# Refining a nanobody against a single-stranded DNA-binding protein

The target, a single-stranded DNA-binding protein from Erysipelotrichaceae: MNLFCVVGEIEQKPELKETANGLKVAEVTLKVQRPFVNSEGYYDYDYIPIEMWRGAAETLCAVAEHGTWISAKGRISTRNHEKDGRTYINPVFIAENVKYLK

The starting nanobody (VHH): QVQLQESGGGLVQPGGSLRLSCAASGSFPIIAAMGWYRQAPGKQREQVATILKNGEAYYADSVKGRFTISRDNAKNTVYLQMNSLKPEDTAVYYCNADYLDRDGTARESWGQGTQVTVSS

Folding the sequences together gives this model.
């Protein structure tokens, strides 16, 4: 099973991009409050990058603004990149179902 | 639910023109984007053109300069003006819409398709 679920606030208005193969893609960072206060009495936040493709990306860019709340669920993929002869494997959070909450 | 009805397909000679229409119906949800895809026999369905709610339009490289997508927001209708048609444009053209339902869930709807044939 490969699944993530995140609810949070869009940090910055997304931009619709196109790959070399003509596929639509967009990325947005969700600001997600941690469910506990820190030692200073404030809530901390996680900033989680979410990637969307094709119709999901088009919808995101058409309706989302800074401060829009969304619920995203999907799969965790990976990308490899090489630097100085080393391979780095980075997780990629690909949203497959999105609900716009506000 | 959004339901889509395409029209305007047909047979045309190379170099000719056609205008496709796609009307969205149902309760009037927020339609984030509408567009056209096509599928030729033995090939995968490919994007042709998409227009966002804000009017921004995107085209496949193979149709840039020949096809123009537009929308009439009052009628929830999208149009594809196809000029300088080539035999390789022969396909079934499908209307597509990305919309939000009343709960705010992102949804997708497809038309039944309209045949475009470019042949001498």

The site on the target combined a helical stretch (Gly55, Ala56, Glu58, Thr59, Ala62, Val63), strand residues (Glu18, Lys24, Val98, Lys99, Tyr100) and Leu16 in a loop. The nanobody's CDR1 and CDR2 met the helix, with CDR2 also reaching Leu16 and Lys24. CDR3 touched the helix and formed backbone hydrogen bonds with the target's Val98 and Tyr100.

Nothing was measured in a lab: every structure and outcome came from computational prediction. Each round was compared with the parent sequence, the best design up to that point. Numbering runs sequentially along each chain, without an antibody scheme, and all replacements are in the nanobody.

## Round 1: Y59H

Y59H, in CDR2, was predicted to boost binding greatly and was carried forward. The binder's Tyr59 had made no steady contact, and the smaller histidine only grazed the target's Glu18. An imidazole can suit an acidic neighbour, but so faint a contact does not explain a gain this large.

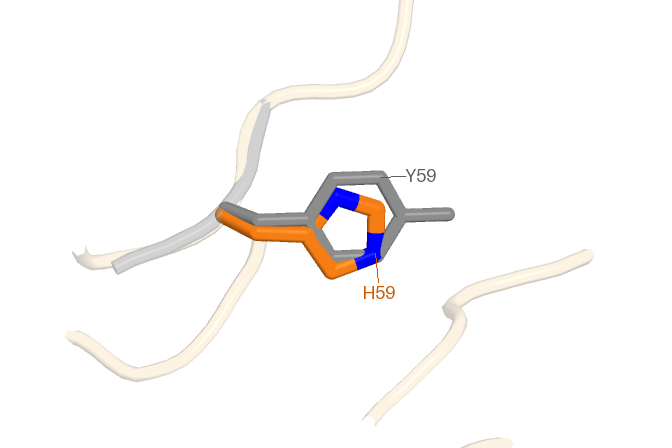
Y59H, with the old side chain gray and the new one orange; target residues, blue in the close-ups, are too distant to appear here. Only one of the repeated predictions is pictured each time, with dashes for its possible hydrogen bonds; the text follows the consensus of the predictions, so the two can differ.

## Round 2: A106I

With A106I in CDR3, the nanobody was expected to be a much weaker binder, and the parent sequence stayed. Ala106 had formed a backbone hydrogen bond with the target's Val98, whereas the variant could not be placed reliably. Isoleucine branches right beside the backbone, which may have crowded this close pairing.

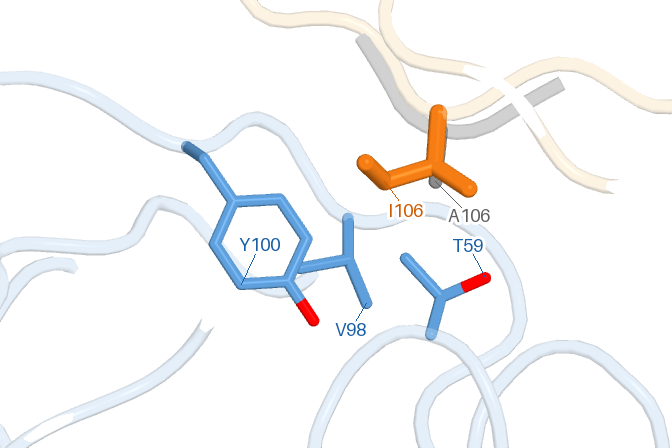
A106I overlaid on the earlier design's pose, with the target's Thr59, Val98 and Tyr100.

## Round 3: L100Y

The CDR3 replacement L100Y was predicted to diminish binding sharply and was discarded. The binder's Leu100 had rested against the target's Val63 and Tyr100. No dependable complex emerged with tyrosine, suggesting that a rigid ring with a polar tip fitted this hydrophobic patch poorly.

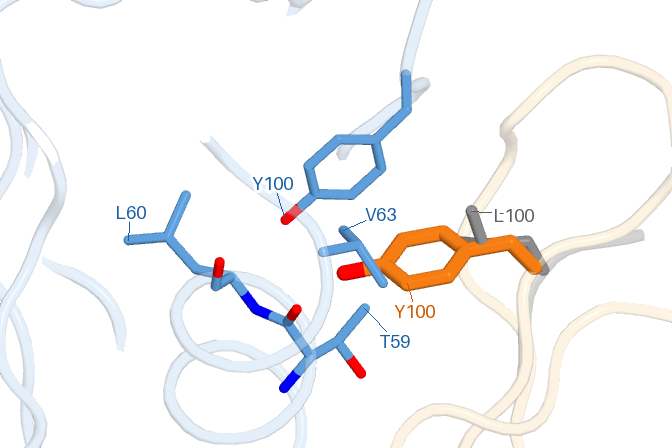
L100Y laid onto the earlier pose, beside the target's Thr59, Leu60, Val63 and Tyr100.

## Round 4: K53Y, Y58R, L100H

Combining K53Y and Y58R in CDR2 with L100H in CDR3 gave what was expected to be a far weaker binder, so none was kept. The old side chains had touched the target's Ala62, Leu16 and Lys24, and Val63 and Tyr100, respectively. The variant's placement was uncertain. Arginine near Lys24 or a polar ring on the hydrophobic patch could each have hurt.

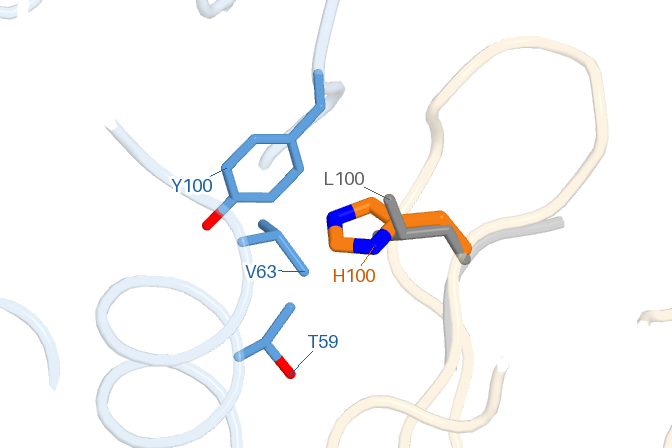
L100H superimposed on the earlier pose, with the target's Thr59, Val63 and Tyr100.

## Round 5: I31V, Y58T, D98N

Together, I31V (CDR1), Y58T (CDR2) and D98N (CDR3) were predicted to boost binding, and all entered the parent sequence. Position 31 made no steady contact before or after. The binder's Thr58 kept tyrosine's contact with the target's Lys24 but no longer reached Leu16. Asn98 still lay against the target's Gly55, without the negative charge that aspartate had held near Glu58.

Elsewhere, the binder's Ala33 met Glu58 and its Thr50 gained a hydrogen bond to Lys24, while its framework Gln47 lost one to Glu58. Relief of charge repulsion is a plausible reason for the gain, though no replacement was tested alone.

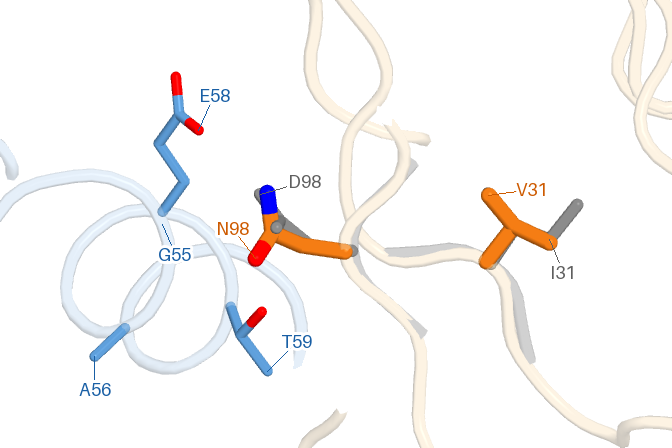
D98N and I31V, with the target's Gly55, Ala56, Glu58 and Thr59.

## Round 6: L100I

L100I left predicted binding about the same and was not adopted. Isoleucine preserved leucine's contacts with the target's Val63 and Tyr100 and added Thr59. Set beside the ring variants, this suggests that the patch accepted a medium aliphatic side chain with either branching pattern.

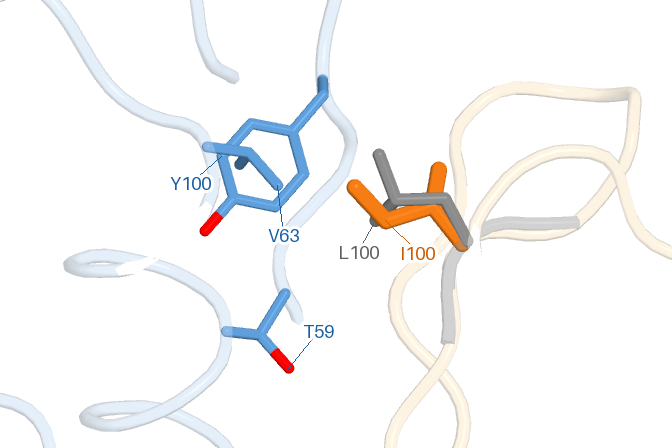
L100I among the target's Thr59, Val63 and Tyr100.

## Round 7: A33K, K53D, Y99F

A variant carrying A33K (CDR1), K53D (CDR2) and Y99F (CDR3) was expected to be a much weaker binder and was dropped. In the parent sequence, Ala33 sat against the target's Glu58, Lys53 against Ala62, and Tyr99 just brushed Thr59. No trustworthy arrangement was found for the variant. Lysine might have lacked room despite complementing Glu58 in charge, or aspartate might have been repelled by that glutamate.

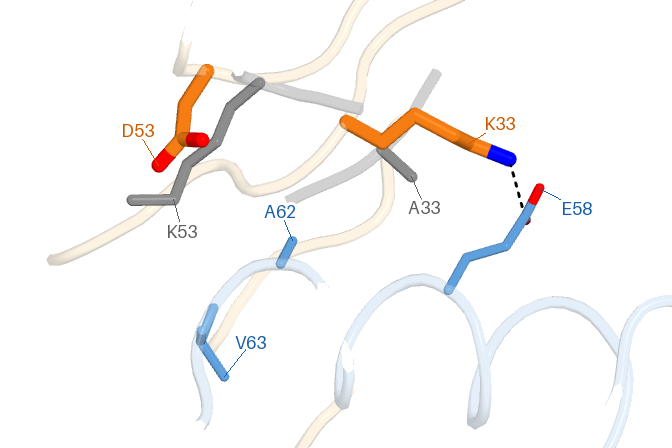
A33K and K53D near the target's Glu58, Ala62 and Val63.

## Round 8: T105S

Predicted binding was essentially unchanged by T105S in CDR3, and threonine was retained. Both side chains only skimmed the target's Val98 and Lys99, so the methyl group probably contributed little. The hydrogen bond from the binder's Thr50 to Lys24 disappeared without evident cost.

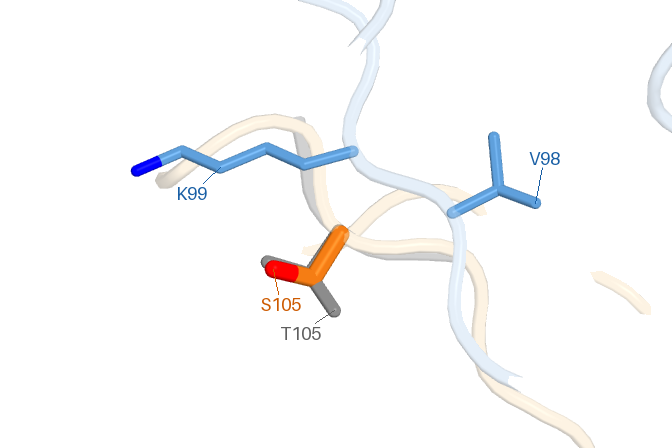
T105S beside the target's Val98 and Lys99.

## Round 9: L52M

In CDR2, L52M was predicted to diminish binding, so leucine stayed. Leu52 had leaned on the target's Glu58, and the longer methionine also reached Leu16 and Ala62. The binder's Leu100 gained Thr59, but its Gln47 lost a hydrogen bond to Lys24 and its Thr50 lost close contact with Glu58. The extra reach may have come at the expense of the neighbours' fit.

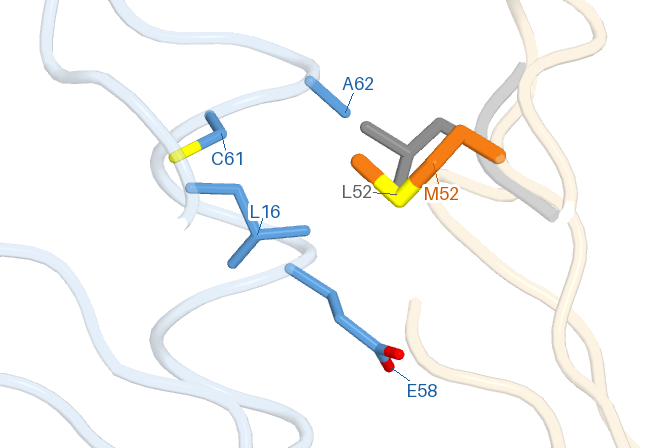
L52M with the target's Leu16, Glu58, Cys61 and Ala62.

## Round 10: A32V

The CDR1 replacement A32V was expected to make a far weaker binder and was set aside. Valine touched the target's Thr59 as alanine had, and the binder's Leu100 now reached it too. However, the binder's Thr50 lost its hydrogen bonds to Lys24 and Glu58, and Gln47 lost its bond to Lys24. Added bulk against the helix probably shifted the nanobody enough to separate these polar partners.

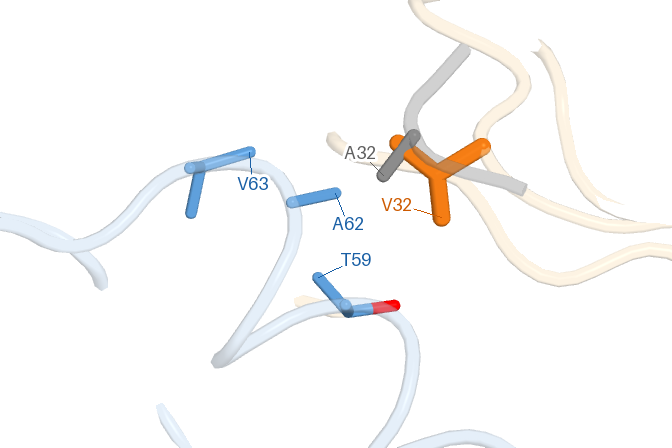
A32V facing the target's Thr59, Ala62 and Val63.

## Round 11: P29R, K53I

Pairing P29R in CDR1 with K53I in CDR2 was predicted to boost binding, and this variant became the parent sequence. Pro29 had made no steady contact, while arginine lightly touched the target's Tyr100. Ile53 had less contact with the target's Ala62 than lysine had, and the binder's Leu100 gained Thr59. The loops may have settled better, but these small changes neither explain the gain well nor single out either replacement.

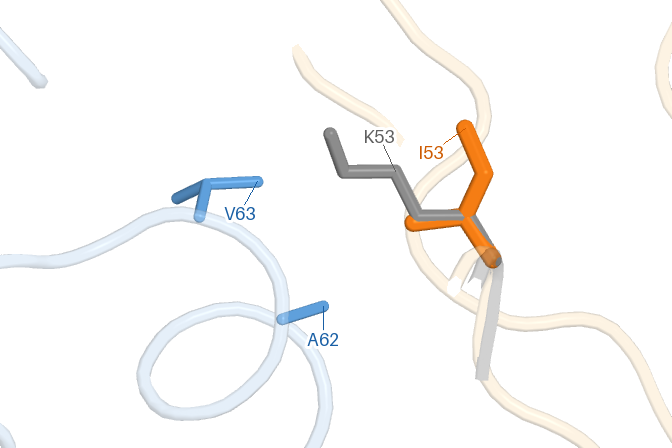
K53I next to the target's Ala62 and Val63.

## Round 12: T105I

T105I made no appreciable difference to predicted binding and was not kept. Isoleucine lay against the target's Lys99, where threonine had only brushed Lys99 and Val98. With serine also neutral, the binder's position 105 appeared to be a tolerant one.

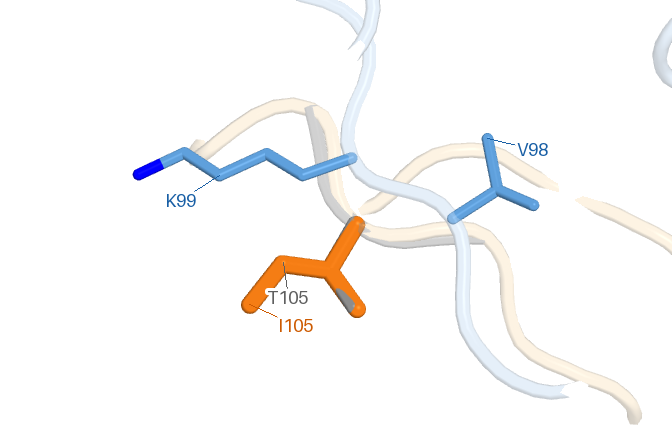
T105I alongside the target's Val98 and Lys99.

## Round 13: R29K, T58P, A106L

R29K, T58P and A106L, one in each CDR, were jointly predicted to diminish binding, leaving the parent sequence in place. Lys29 lost arginine's light touch on the target's Tyr100, while Pro58 added Leu16 to the Lys24 contact. Leu106 kept alanine's backbone bond and side-chain contact with the target's Val98 and extended to Ala56 and Thr59.

The binder's Gln47 gained a hydrogen bond to Glu58, but the Ala33–Glu58, Thr50–Lys24 and Leu100–Thr59 contacts (binder residue first) were lost. Leucine evidently could be accommodated at 106, though it or the proline may have displaced other parts of the interface.

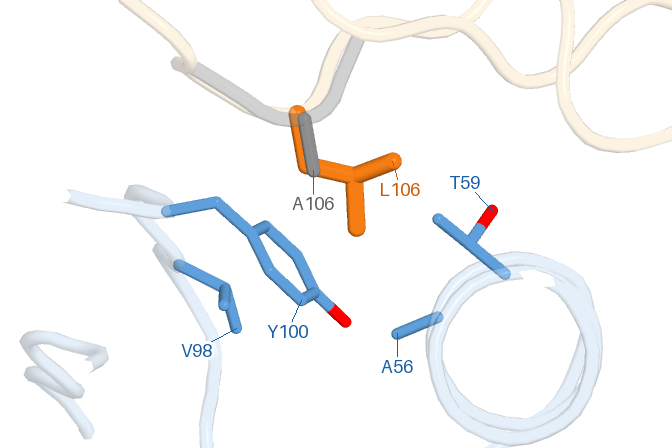
A106L with the target's Ala56, Thr59, Val98 and Tyr100.

## Round 14: A32V, D103H, A106Y

With A32V in CDR1 and D103H and A106Y in CDR3, the design was expected to be a weaker binder and was rejected. Val32 touched the target's Ala62 as well as Thr59, and His103, like aspartate, only grazed Lys99 and Tyr100. Tyr106 kept its hold on the target's Val98, spread over Gly55, Ala56 and Thr59, and hydrogen-bonded to the Ala56 backbone.

Yet the binder's Ala33 left Glu58, and Thr50 lost its bonds to Lys24 and Glu58. A32V alone had also broken those bonds, so the decline cannot be pinned on tyrosine.

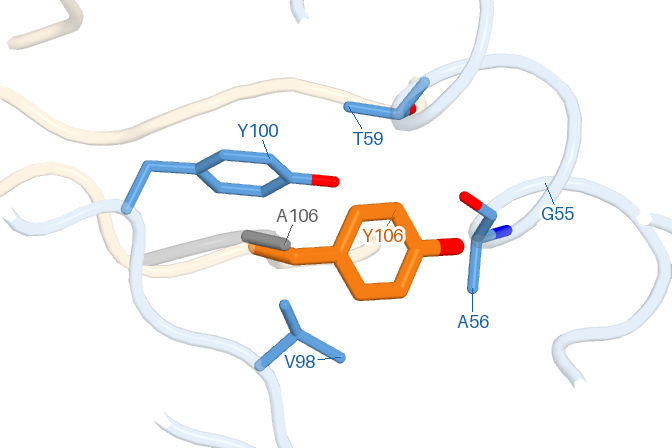
A106Y with the target's Gly55, Ala56, Thr59, Val98 and Tyr100.

## Round 15: A32H, A33K, G104W

A32H and A33K in CDR1, made with G104W in CDR3, were predicted to diminish binding severely and went no further. The alanines had fitted against the target's Thr59 and Glu58, and Gly104 had paired with the backbone of its Tyr100. The variant had no convincing binding geometry. Each replacement put bulk where a tiny residue had approached closely, so any could have been responsible.

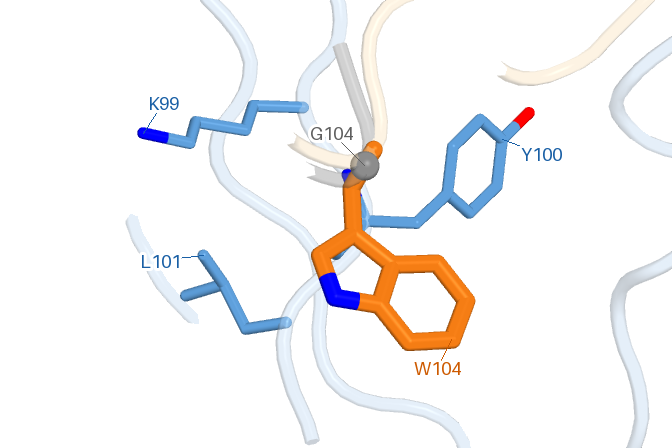
G104W near the target's Lys99, Tyr100 and Leu101.

## Round 16: L52V

L52V was expected to give a weaker binder, and leucine was again retained. Valine kept the contact with the target's Glu58 and added Ala62, while the binder's Thr50 lost its bond to Lys24. That loss had been harmless in round 8, so the contacts leave the result unclear. Since both shorter and longer side chains fared worse, leucine's shape probably mattered.

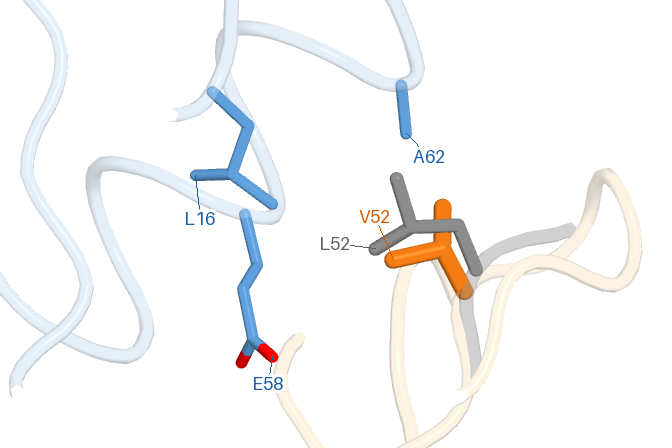
L52V with the target's Leu16, Glu58 and Ala62.

## Round 17: L52Y, Y99N, A106S

The set of L52Y in CDR2 and Y99N and A106S in CDR3 was predicted to diminish binding greatly and was not carried forward. Tyr52 added a hydrogen bond to the target's Glu58, as did the binder's Asn98, and its Asp103 moved against Lys99. Asn99 still just brushed Thr59, and Ser106 preserved the contacts with Val98.

Meanwhile, the binder's Ala33 lost Glu58, and Thr50 lost its bonds to Lys24 and Glu58. Tyrosine may have disrupted the arrangement around the glutamate, though its effect was not isolated.

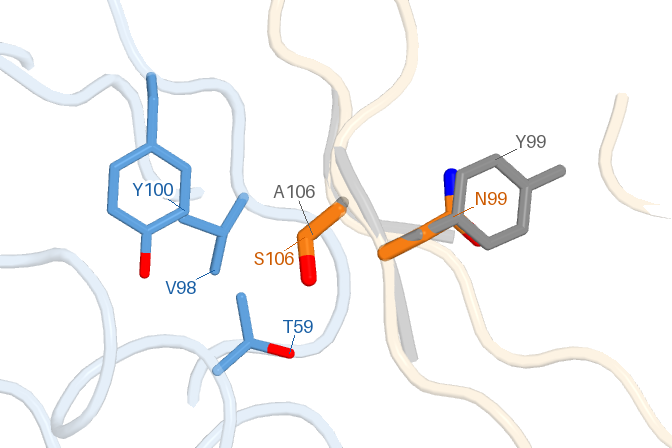
A106S and Y99N, with the target's Thr59, Val98 and Tyr100.

## Round 18: T58S, T105I

T58S in CDR2 with T105I in CDR3 left expected binding at about the same level, and the parent sequence stood. Where threonine had rested against the target's Lys24, Ser58 hydrogen-bonded to Lys24 and Glu18. Ile105 again met Lys99, and the binder's Thr50 lost its bond to Lys24. The new bonds may have gained little over those the same groups could form with water.

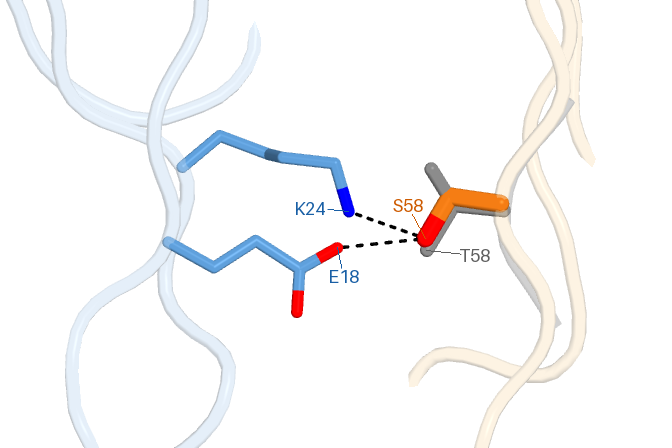
T58S beside the target's Glu18 and Lys24.

## Round 19: L52R, G104R

Introducing L52R in CDR2 and G104R in CDR3 produced what was expected to be a much weaker binder, and neither was kept. Despite its positive charge, Arg52 left the target's Glu58 for Leu16. Arg104 maintained the backbone bond to the target's Tyr100 and added side-chain contact with it. The binder's Thr50 lost its bonds to Lys24 and Glu58, and Leu100 lost Thr59, suggesting that one or both arginines unsettled the fit along the helix.

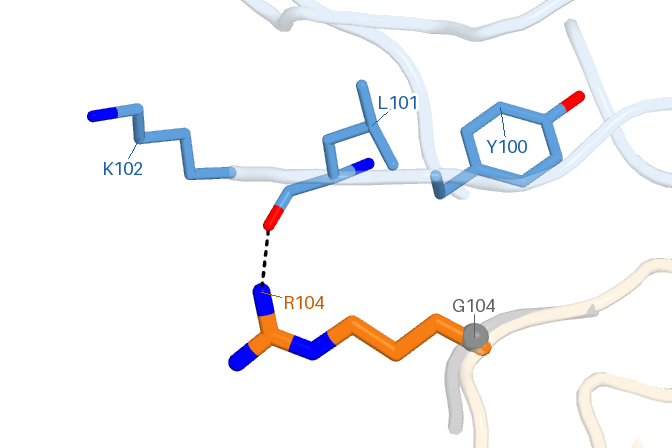
G104R with the target's Tyr100, Leu101 and Lys102.

## The resulting design

The best sequence overall came from round 11: QVQLQESGGGLVQPGGSLRLSCAASGSFRIVAAMGWYRQAPGKQREQVATILINGEATHADSVKGRFTISRDNAKNTVYLQMNSLKPEDTAVYYCNANYLDRDGTARESWGQGTQVTVSS

It carried P29R, I31V, K53I, Y58T, Y59H and D98N. Its interface was modelled with confidence, and it was expected to be a far stronger binder than the starting nanobody.

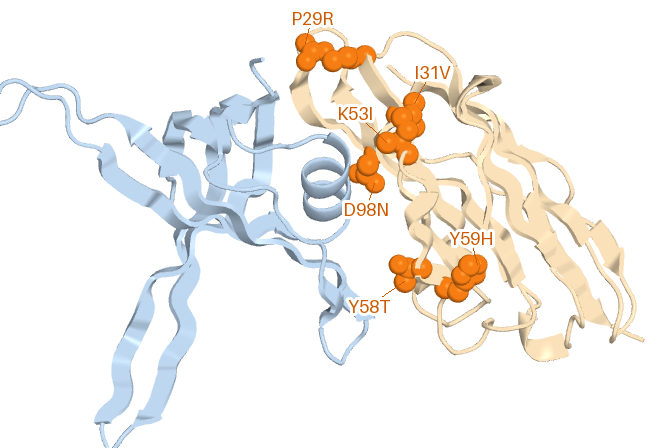
The whole final complex, with the target pale blue, the binder pale orange and side chains that differ from the start as orange spheres.

## What this target wants from a binder

Against the target's helix, the predictions favored small, uncharged side chains: Ala32 on Thr59, Ala33 on Glu58 and Asn98 on Gly55, although only position 32 was tested alone. They favored leucine at the binder's position 52, against Glu58, and leucine or isoleucine at its position 100, against Thr59, Val63 and Tyr100.

The binder's Thr50 supplied hydrogen bonds to Lys24 and Glu58. The Lys24 bond could be spared, but every modelled complex that lost the Glu58 bond was predicted to be weaker. Threonine or serine suited the binder's position 58, beside Lys24. Along the target's strand, Gly104 and Ala106 paired with the backbone of Tyr100 and Val98, and no variant replacing either improved, while position 105 was permissive.

The predictions argued against bulk at the binder's position 32, rings at 100, isoleucine at 106 and, less certainly, lysine at 33 or a negative charge near the target's Glu58. Extra contacts often brought no benefit. The predicted gains came with changes at the edge of the interface, most clearly His59, that left its close-fitting centre intact.